Researcher: The target is a DUF3077 domain-containing protein from Pseudomonas, with this sequence: MDGDDMVGEAEAVTARELVIILGQYHSAIARLGSGIISLAGVLRRSEDADVKQAADEAWAKLNEFIDCMEGVADGLNALTQKKEAGNGE

The starting minibinder has this sequence: NRFRVIAALRLIRAISRFLRRYRAIIEQLERDLDAHPSGEKGDRHRAKARRQKTQAERDFEDEVREIVGDGLDAIAADEAAN

Predicted complex (target, then binder):
């Protein structure tokens, strides 16, 4: 009879576990982004035109990624402000 | 719920700040190496950039731990209140 309680707890993803996983996910993204910056930053100095072009494209994509991340953050912030303003009315 | 949204917002802004800092370190190294591409001065510039990257990484990991910790504390406080 205790099996259902144990199975339910084993299958449930708690709010705590989600926050921890969210932190790990964002740490992984940061490592990927910094890896791209390190690699493209070096390769952008290449005298090989094909290598330099590829690195410049990766650098541009990284800049777009950073801008996109700021856009997502702005959107999340606006959602939290919208909820607070609704209370004030 | 709100705690996850707030944590996500803070994490996204932390990544953006970290990547901009990391990018700035590499851009400065690029300028320094344009002036001194090789030799002892070039090696010193690379070593400085390496230290700055390591510090940026440490600062970012500390910020992630703070954000996660604040999220866990907020969840615990909410659970205690209900």
């Amino acid at each position: 009879m205790d099996g259902d309680d144990m199975v339910g707890e084993a299958e449930a993803v708690t709010a705590r576990e989600l926050v921890i996983i969210l932190g790990q996910y964002h740490s992984a993204i940061a490592r990927l982004g910094s890896g791209i910056i390190s690699l493209a930053g070096v390769l952008r100095r290449s005298e090989d035109a094909d290598v330099k072009q590829a690195a410049d494209e990766a650098w541009a994509k990284l800049n777009e990624f950073i801008d996109c991340m700021e856009g997502v953050a702005d959107g999340l912030n606006a959602l939290t402000q919208k909820k607070e303003a609704g209370n004030g009315e | 719920n709100r705690f996850r949204v707030i944590a996500a917002l803070r994490l996204i802004r932390a990544i953006s700040r970290f990547l901009r800092r990391y990018r700035a370190i590499i851009e400065q190294l690029e300028r320094d190496l344009d002036a001194h591409p090789s030799g002892e001065k070039g090696d010193r510039h690379r070593a400085k950039a390496r230290r700055q990257k390591t510090q940026a990484e440490r600062d970012f990991e500390d910020e992630v731990r703070e954000i996660v910790g604040d999220g866990l504390d907020a969840i615990a406080a909410d659970e205690a209140a209900n």

Modeller: All the structures and binding outcomes here are computed predictions, not measurements.

Researcher: Arg20, in the binder's first helix, rests against target Ile66 and forms a salt bridge with Glu70. Say whether swapping arginine 20 to lysine raises predicted binding.

Modeller: It doesn't; predicted binding is flat. Lysine keeps both interactions, so either long, positive side chain seems to serve. Binder Arg13 loses its salt bridges to target Glu70 and Asp74 and its contact with Ala73, at no apparent cost. The starting design remains the parent sequence, the best so far and the basis for further swaps.

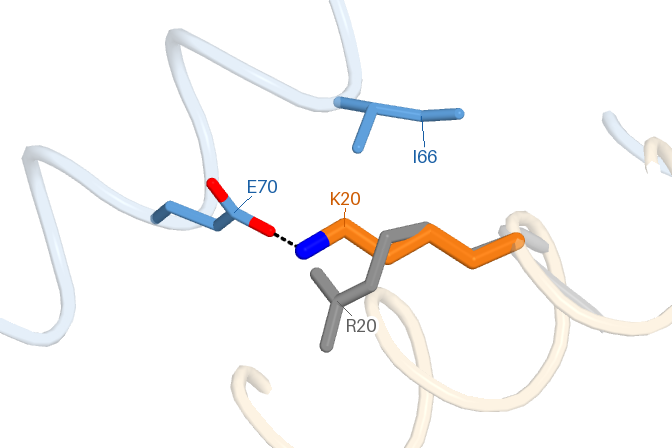
Arginine 20 to lysine, with the old side chain in gray, the new one in orange, and target Ile66 and Glu70 in blue. In every panel, a dashed line is a polar contact in that particular model; the text follows the consensus of the predictions, so the two can differ.

Researcher: Leu33, further along that helix, only grazes target Arg45. How does the leucine 33 to tryptophan variant stack up against the parent sequence on binding?

Modeller: Roughly level in the prediction, so leucine stays. Tryptophan also just brushes Arg45, suggesting that its extra bulk finds little to hold.

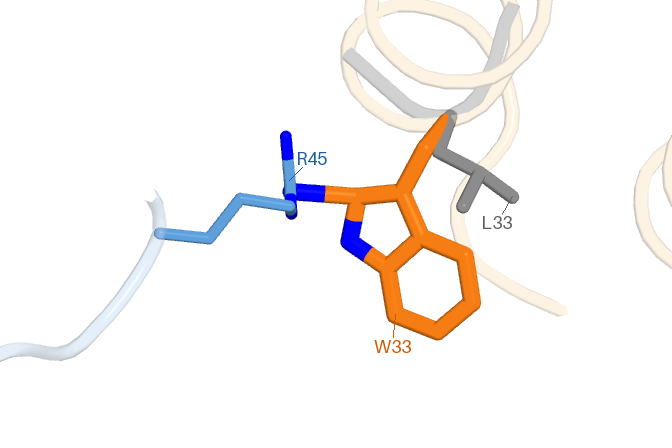
Leucine 33 to tryptophan, beside target Arg45.

Researcher: Ile26, in the binder's first helix, lies against target Ile37 and Trp59. Would you expect isoleucine 26 to valine to loosen the binder's hold?

Modeller: No, it tightens the predicted hold, and this variant becomes the parent sequence. Valine reaches both residues with one carbon fewer, while Lys53 in the binder's second helix gains a hydrogen bond to target Ser38. The smaller side chain may let the helices settle more comfortably against the target.

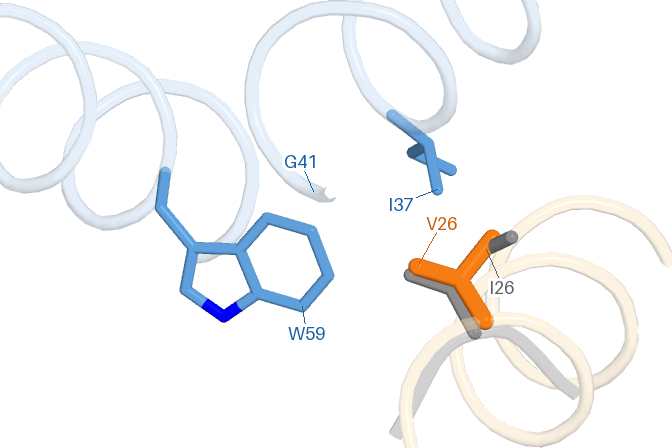
Isoleucine 26 to valine, with target Ile37, Gly41 and Trp59.

Researcher: Ser16, midway along the binder's first helix, touches target Glu70 and hydrogen-bonds to it. Would one anticipate weaker binding from serine 16 to histidine?

Modeller: No, comparable binding is anticipated, and the swap isn't kept. Histidine contacts target Ile66, Met69 and Glu70, but the hydrogen bond goes. Among other shifts, binder Arg20 loses its salt bridge to target Glu70, and binder Arg13 trades its bridge to Asp74 for a hydrogen bond to Asn77. Gains and losses may cancel.

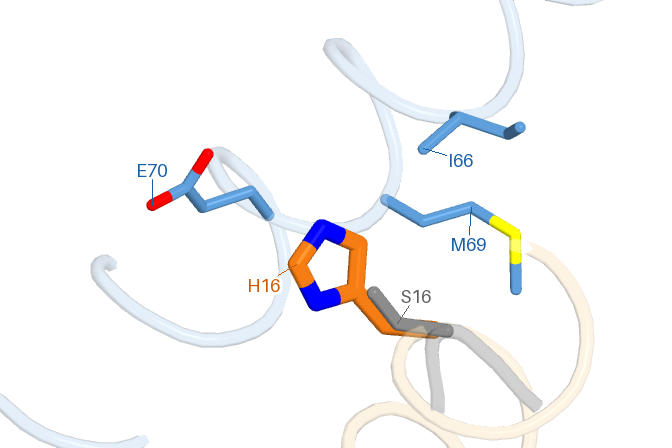
Serine 16 to histidine, with target Ile66, Met69 and Glu70.

Researcher: On the binder's second helix, Glu61 hydrogen-bonds to target Ser27 and pairs with Arg31. Which direction does affinity move with glutamate 61 to glutamine?

Modeller: Nowhere; computed affinity stays put, and so does the parent sequence. Glutamine gives up both interactions and only skims Arg31. These polar contacts probably contribute little, perhaps because water competes well for them.

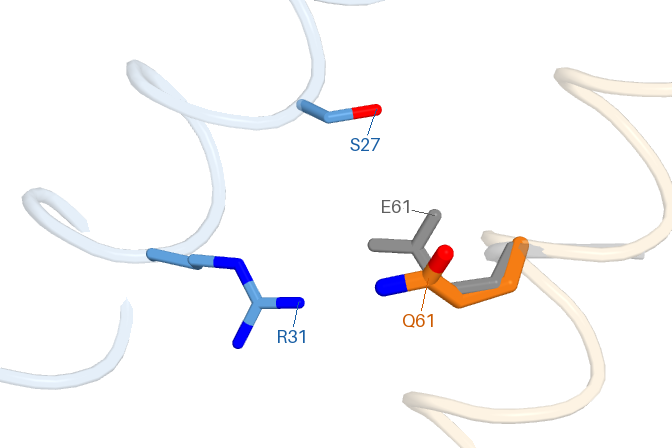
Glutamate 61 to glutamine, near target Ser27 and Arg31.

Researcher: Arg13, in the binder's first helix, forms salt bridges with target Glu70 and Asp74 and leans on Ala73. Say whether arginine 13 to methionine raises binding.

Modeller: It doesn't; it lowers predicted binding, so arginine stays. Neutral methionine makes no salt bridges and hardly reaches Ala73. Earlier variants lost these bridges without penalty while retaining arginine, so a positive charge near this acidic patch may matter more than any particular pairing.

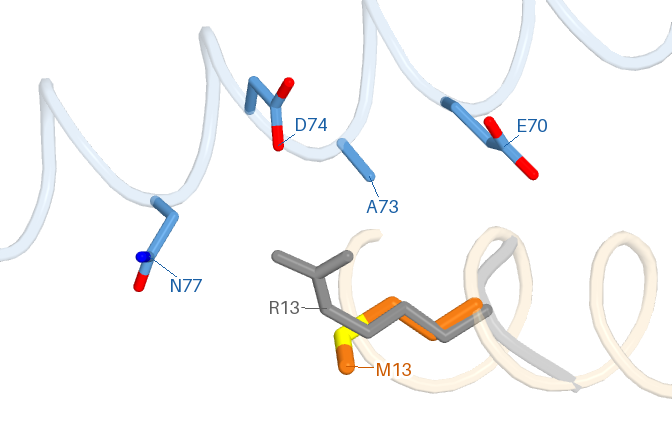
Arginine 13 to methionine, with target Glu70, Ala73, Asp74 and Asn77.

Researcher: Leu19, in the same helix, sits among target Gly33, Ile37, Phe65 and Ile66. How does the leucine 19 to valine variant compare with the parent sequence on binding?

Modeller: Far behind it in the prediction, and the swap is dropped. The binder can't be placed reliably, so there are no new contacts to trust. Leucine spans two target helices here, and valine, shorter and branched nearer the backbone, probably can't fill that space.

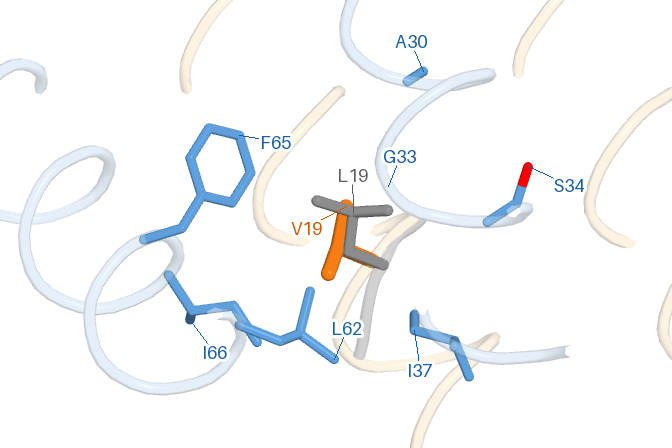
Leucine 19 to valine, with target residues including Gly33, Ile37, Phe65 and Ile66.

Researcher: Arg2, at the start of the binder's first helix, grazes target Glu84, and binder Ser16 still hydrogen-bonds to Glu70. Would you expect arginine 2 to isoleucine together with serine 16 to isoleucine to loosen the hold?

Modeller: No, the modelled hold tightens greatly, and both swaps enter the parent sequence. Ile2 rests on target Lys83, and Ile16 on Met69 and Glu70. Binder Leu9 and Arg20 gain packing against target Leu76 and Glu70 respectively, though binder Arg13 lets go of Ala73 and Asp74. Added nonpolar contact is a plausible reason, but neither swap appears alone, so neither can take the credit.

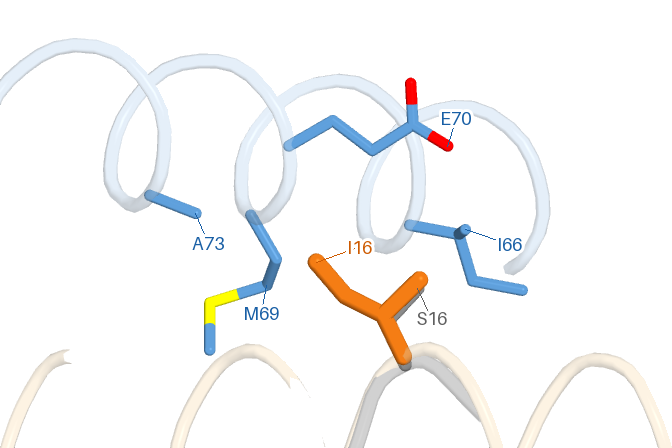
Serine 16 to isoleucine, with target Ile66, Met69, Glu70 and Ala73.

Researcher: Ile12, in the binder's first helix, meets target Met69, Val72 and Ala73. Would one anticipate the isoleucine 12 to threonine variant binding less well than the parent sequence?

Modeller: No; better binding is predicted, and threonine is carried forward. It keeps the same neighbours. Binder Arg4, Ala7 and Ala8 now reach target Ala15, Val19 and Leu76 respectively, while binder Phe60 leaves Ser27. Threonine is branched like isoleucine but smaller, which may let this end of the helix lie closer.

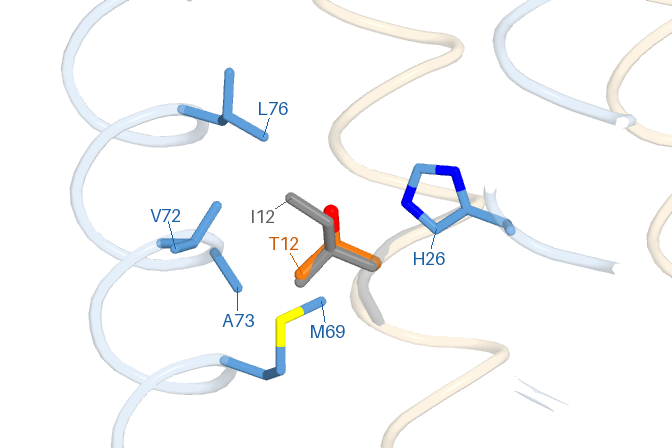
Isoleucine 12 to threonine, with target His26, Met69, Val72, Ala73 and Leu76.

Researcher: One turn along, binder Ile15 contacts target His26, Ile29 and Ala30. Which direction does affinity move with isoleucine 15 to leucine?

Modeller: Upward, by prediction, so leucine joins the parent sequence. It touches the same residues, and the contacts don't explain the gain. Leucine's different branching or stronger preference for helices might contribute.

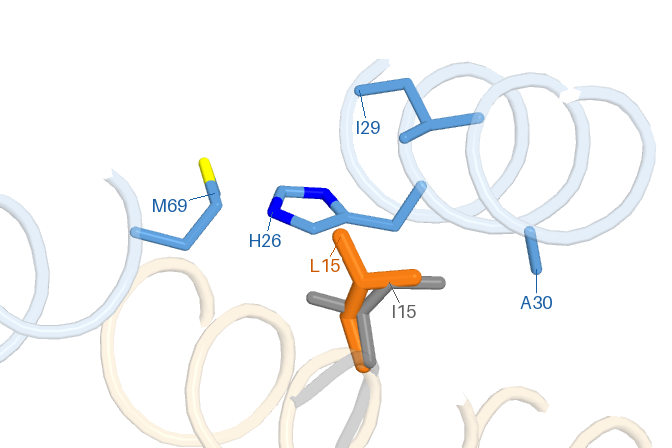
Isoleucine 15 to leucine, with target His26, Ile29, Ala30 and Met69.

Researcher: Binder Leu33 now rests against target Arg45. Say whether leucine 33 to aspartate raises binding.

Modeller: It doesn't; computed binding is flat, and leucine remains. Aspartate makes only glancing contact with Arg45 and forms no salt bridge. Its short side chain may not bring the opposite charges close enough.

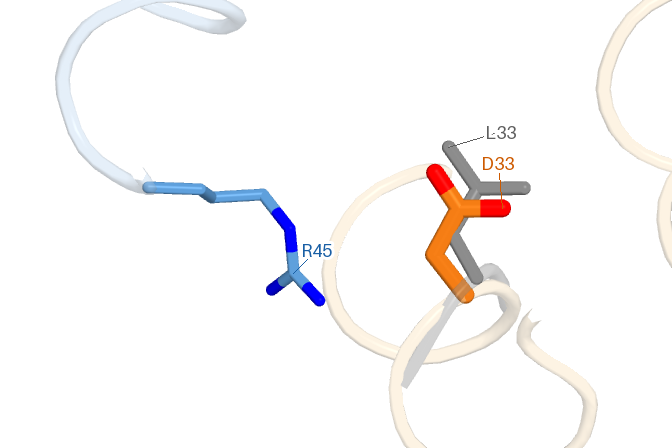
Leucine 33 to aspartate, beside target Arg45.

Researcher: Binder Glu61 at this point has just its hydrogen bond to target Ser27. How does the glutamate 61 to leucine variant stack up against the parent sequence?

Modeller: Roughly level on predicted binding, so it isn't adopted. Leucine loses the bond and merely brushes target Ser27 and Arg31. As with glutamine, the result suggests that little depends on this side chain.

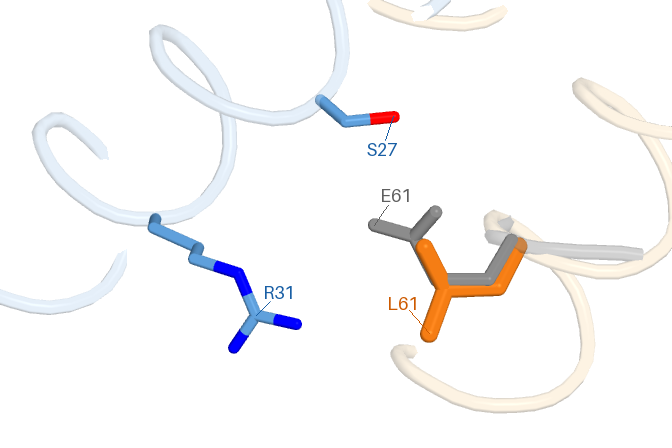
Glutamate 61 to leucine, near target Ser27 and Arg31.

Researcher: Asn1, in the loop at the binder's tip, scarcely reaches target Ala15 and Lys83. Would you expect asparagine 1 to glutamate to loosen the hold?

Modeller: No, the modelled hold is about the same, and asparagine stays. Glutamate lies against Lys83 and forms a salt bridge with it, while binder Val5 picks up target Thr80. A charge pair at a chain end may be too mobile and exposed to add much.

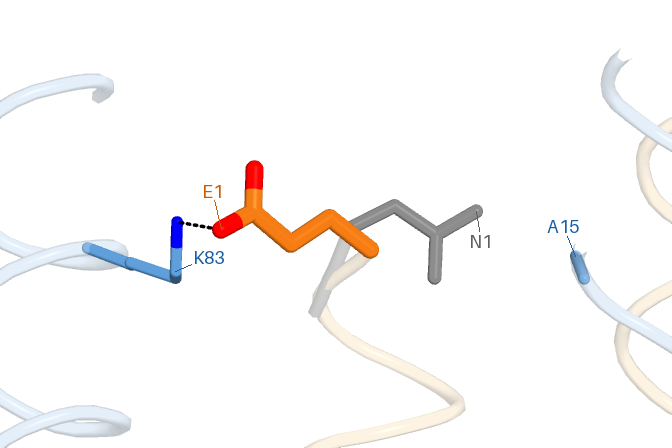
Asparagine 1 to glutamate, with target Ala15 and Lys83.

Researcher: Ala7, early in the binder's first helix, touches target Val19. Would one anticipate weaker binding from alanine 7 to valine?

Modeller: No, comparable binding is anticipated, leaving the parent sequence as it is. Valine still touches Val19 and finds no new partner. Binder Thr12 loses a hydrogen bond to target His26 that is present in the current parent, with no evident net penalty.

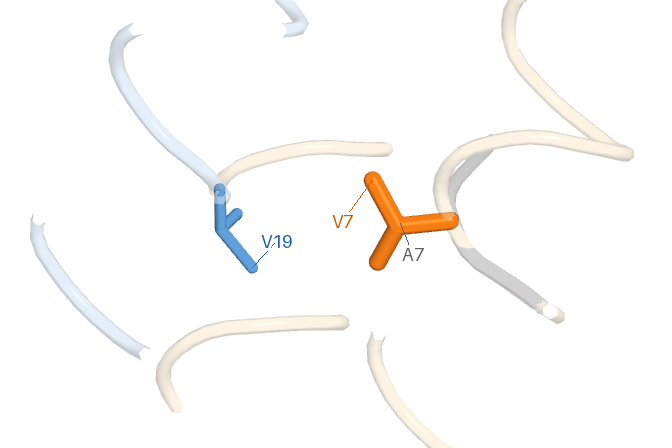
Alanine 7 to valine, beside target Val19.

Researcher: With binder Ala7 on target Val19 and binder Leu33 on Arg45, which direction does affinity move when alanine 7 to valine is combined with leucine 33 to tyrosine?

Modeller: Nowhere; predicted affinity holds steady, and neither swap is kept. Each new residue retains its predecessor's partner, and binder Val5 gains contact with target Leu76. Extra bulk again seems to offer little at either site.

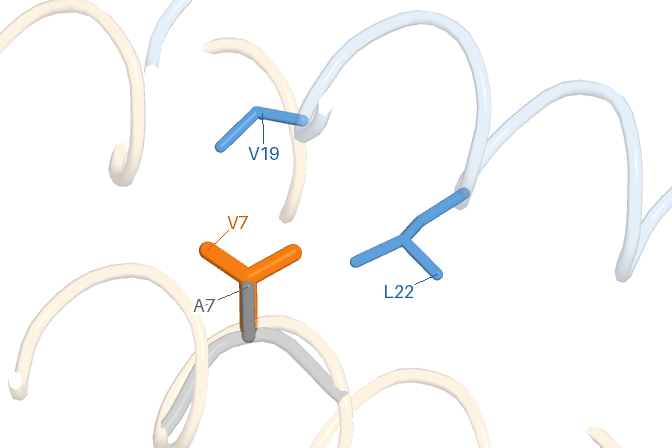
Alanine 7 to valine in the double variant, with target Val19 and Leu22.

Researcher: Next door, binder Ala8 sits against target Leu76. Say whether alanine 8 to glycine raises binding.

Modeller: It doesn't; modelled binding is flat, so alanine stays. Glycine has only faint contact with target Leu22, His26 and Leu76. The alanine methyl group appears dispensable, even though glycine generally suits helices less well.

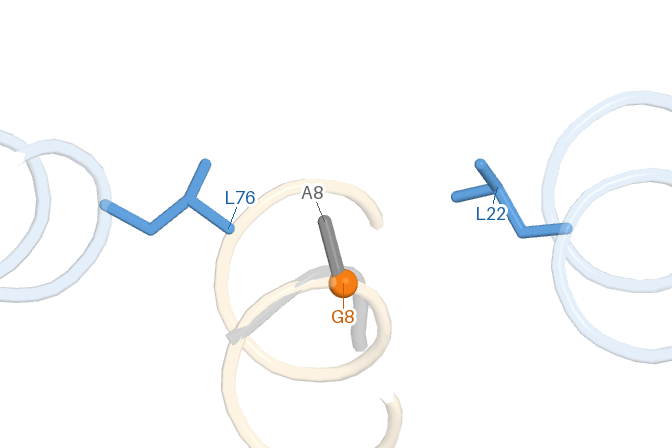
Alanine 8 to glycine, with target Leu22 and Leu76.

Researcher: Tyr22, in the binder's first helix, lies over target Ser34 and Ile37. How does the tyrosine 22 to methionine variant compare with the parent sequence on binding?

Modeller: Roughly level, as computed, and tyrosine is retained. Methionine covers the same residues, and binder Glu57 gains a hydrogen bond to target Ser34. Covering this patch apparently doesn't require an aromatic ring.

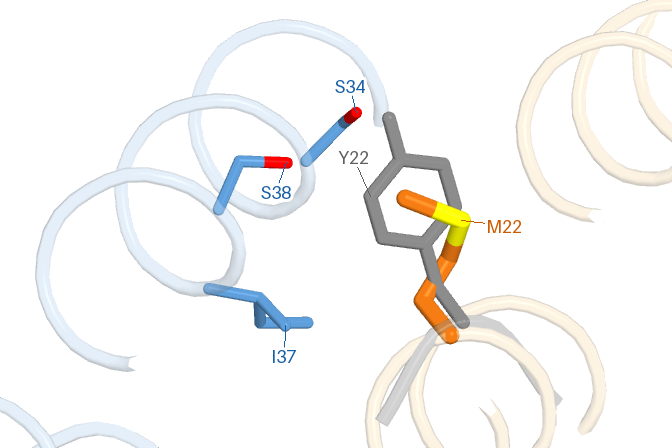
Tyrosine 22 to methionine, with target Ser34, Ile37 and Ser38.

Researcher: Which design comes out best overall?

Modeller: The one combining arginine 2 to isoleucine, isoleucine 12 to threonine, isoleucine 15 to leucine, serine 16 to isoleucine and isoleucine 26 to valine. It is predicted to bind far better than the start, and its interface is modelled with confidence.

Its sequence is: NIFRVIAALRLTRALIRFLRRYRAIVEQLERDLDAHPSGEKGDRHRAKARRQKTQAERDFEDEVREIVGDGLDAIAADEAAN

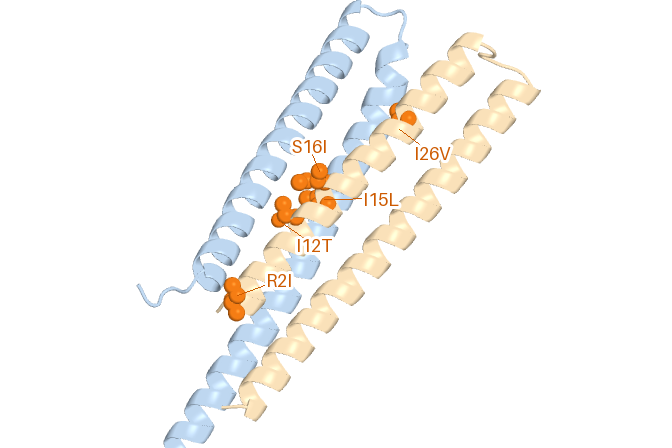
The whole final complex, with the target in pale blue, the binder in pale orange, and side chains that differ from the start as orange spheres.

Researcher: What does this target want from a binder?

Modeller: The predictions favor a largely nonpolar helical face fitted closely against the target's helices. Along the binder's first helix, that means small Thr12 by target His26 and Met69, Leu15 against Ile29 and Ala30, Leu19 reaching Phe65 and Ile66, and compact Val26 against Ile37 and Trp59. Isoleucines at binder positions 2 and 16 are favored as a pair. On the second helix, binder Phe60, Val64, Val68, Leu72 and Ile75 add nonpolar contact, although no variant tests them.

Beside that face, the predictions favor positive charge toward target Glu70 and Asp74, with arginine at binder position 13 and either arginine or lysine at 20. They argue against shortening binder Leu19 to valine or replacing Arg13 with a neutral residue such as methionine. Binder positions 1, 7, 8, 22, 33 and 61 tolerate the swaps tried without improving, so the predictions reward fit along the central face more than added bulk or an extra salt bridge at its edges.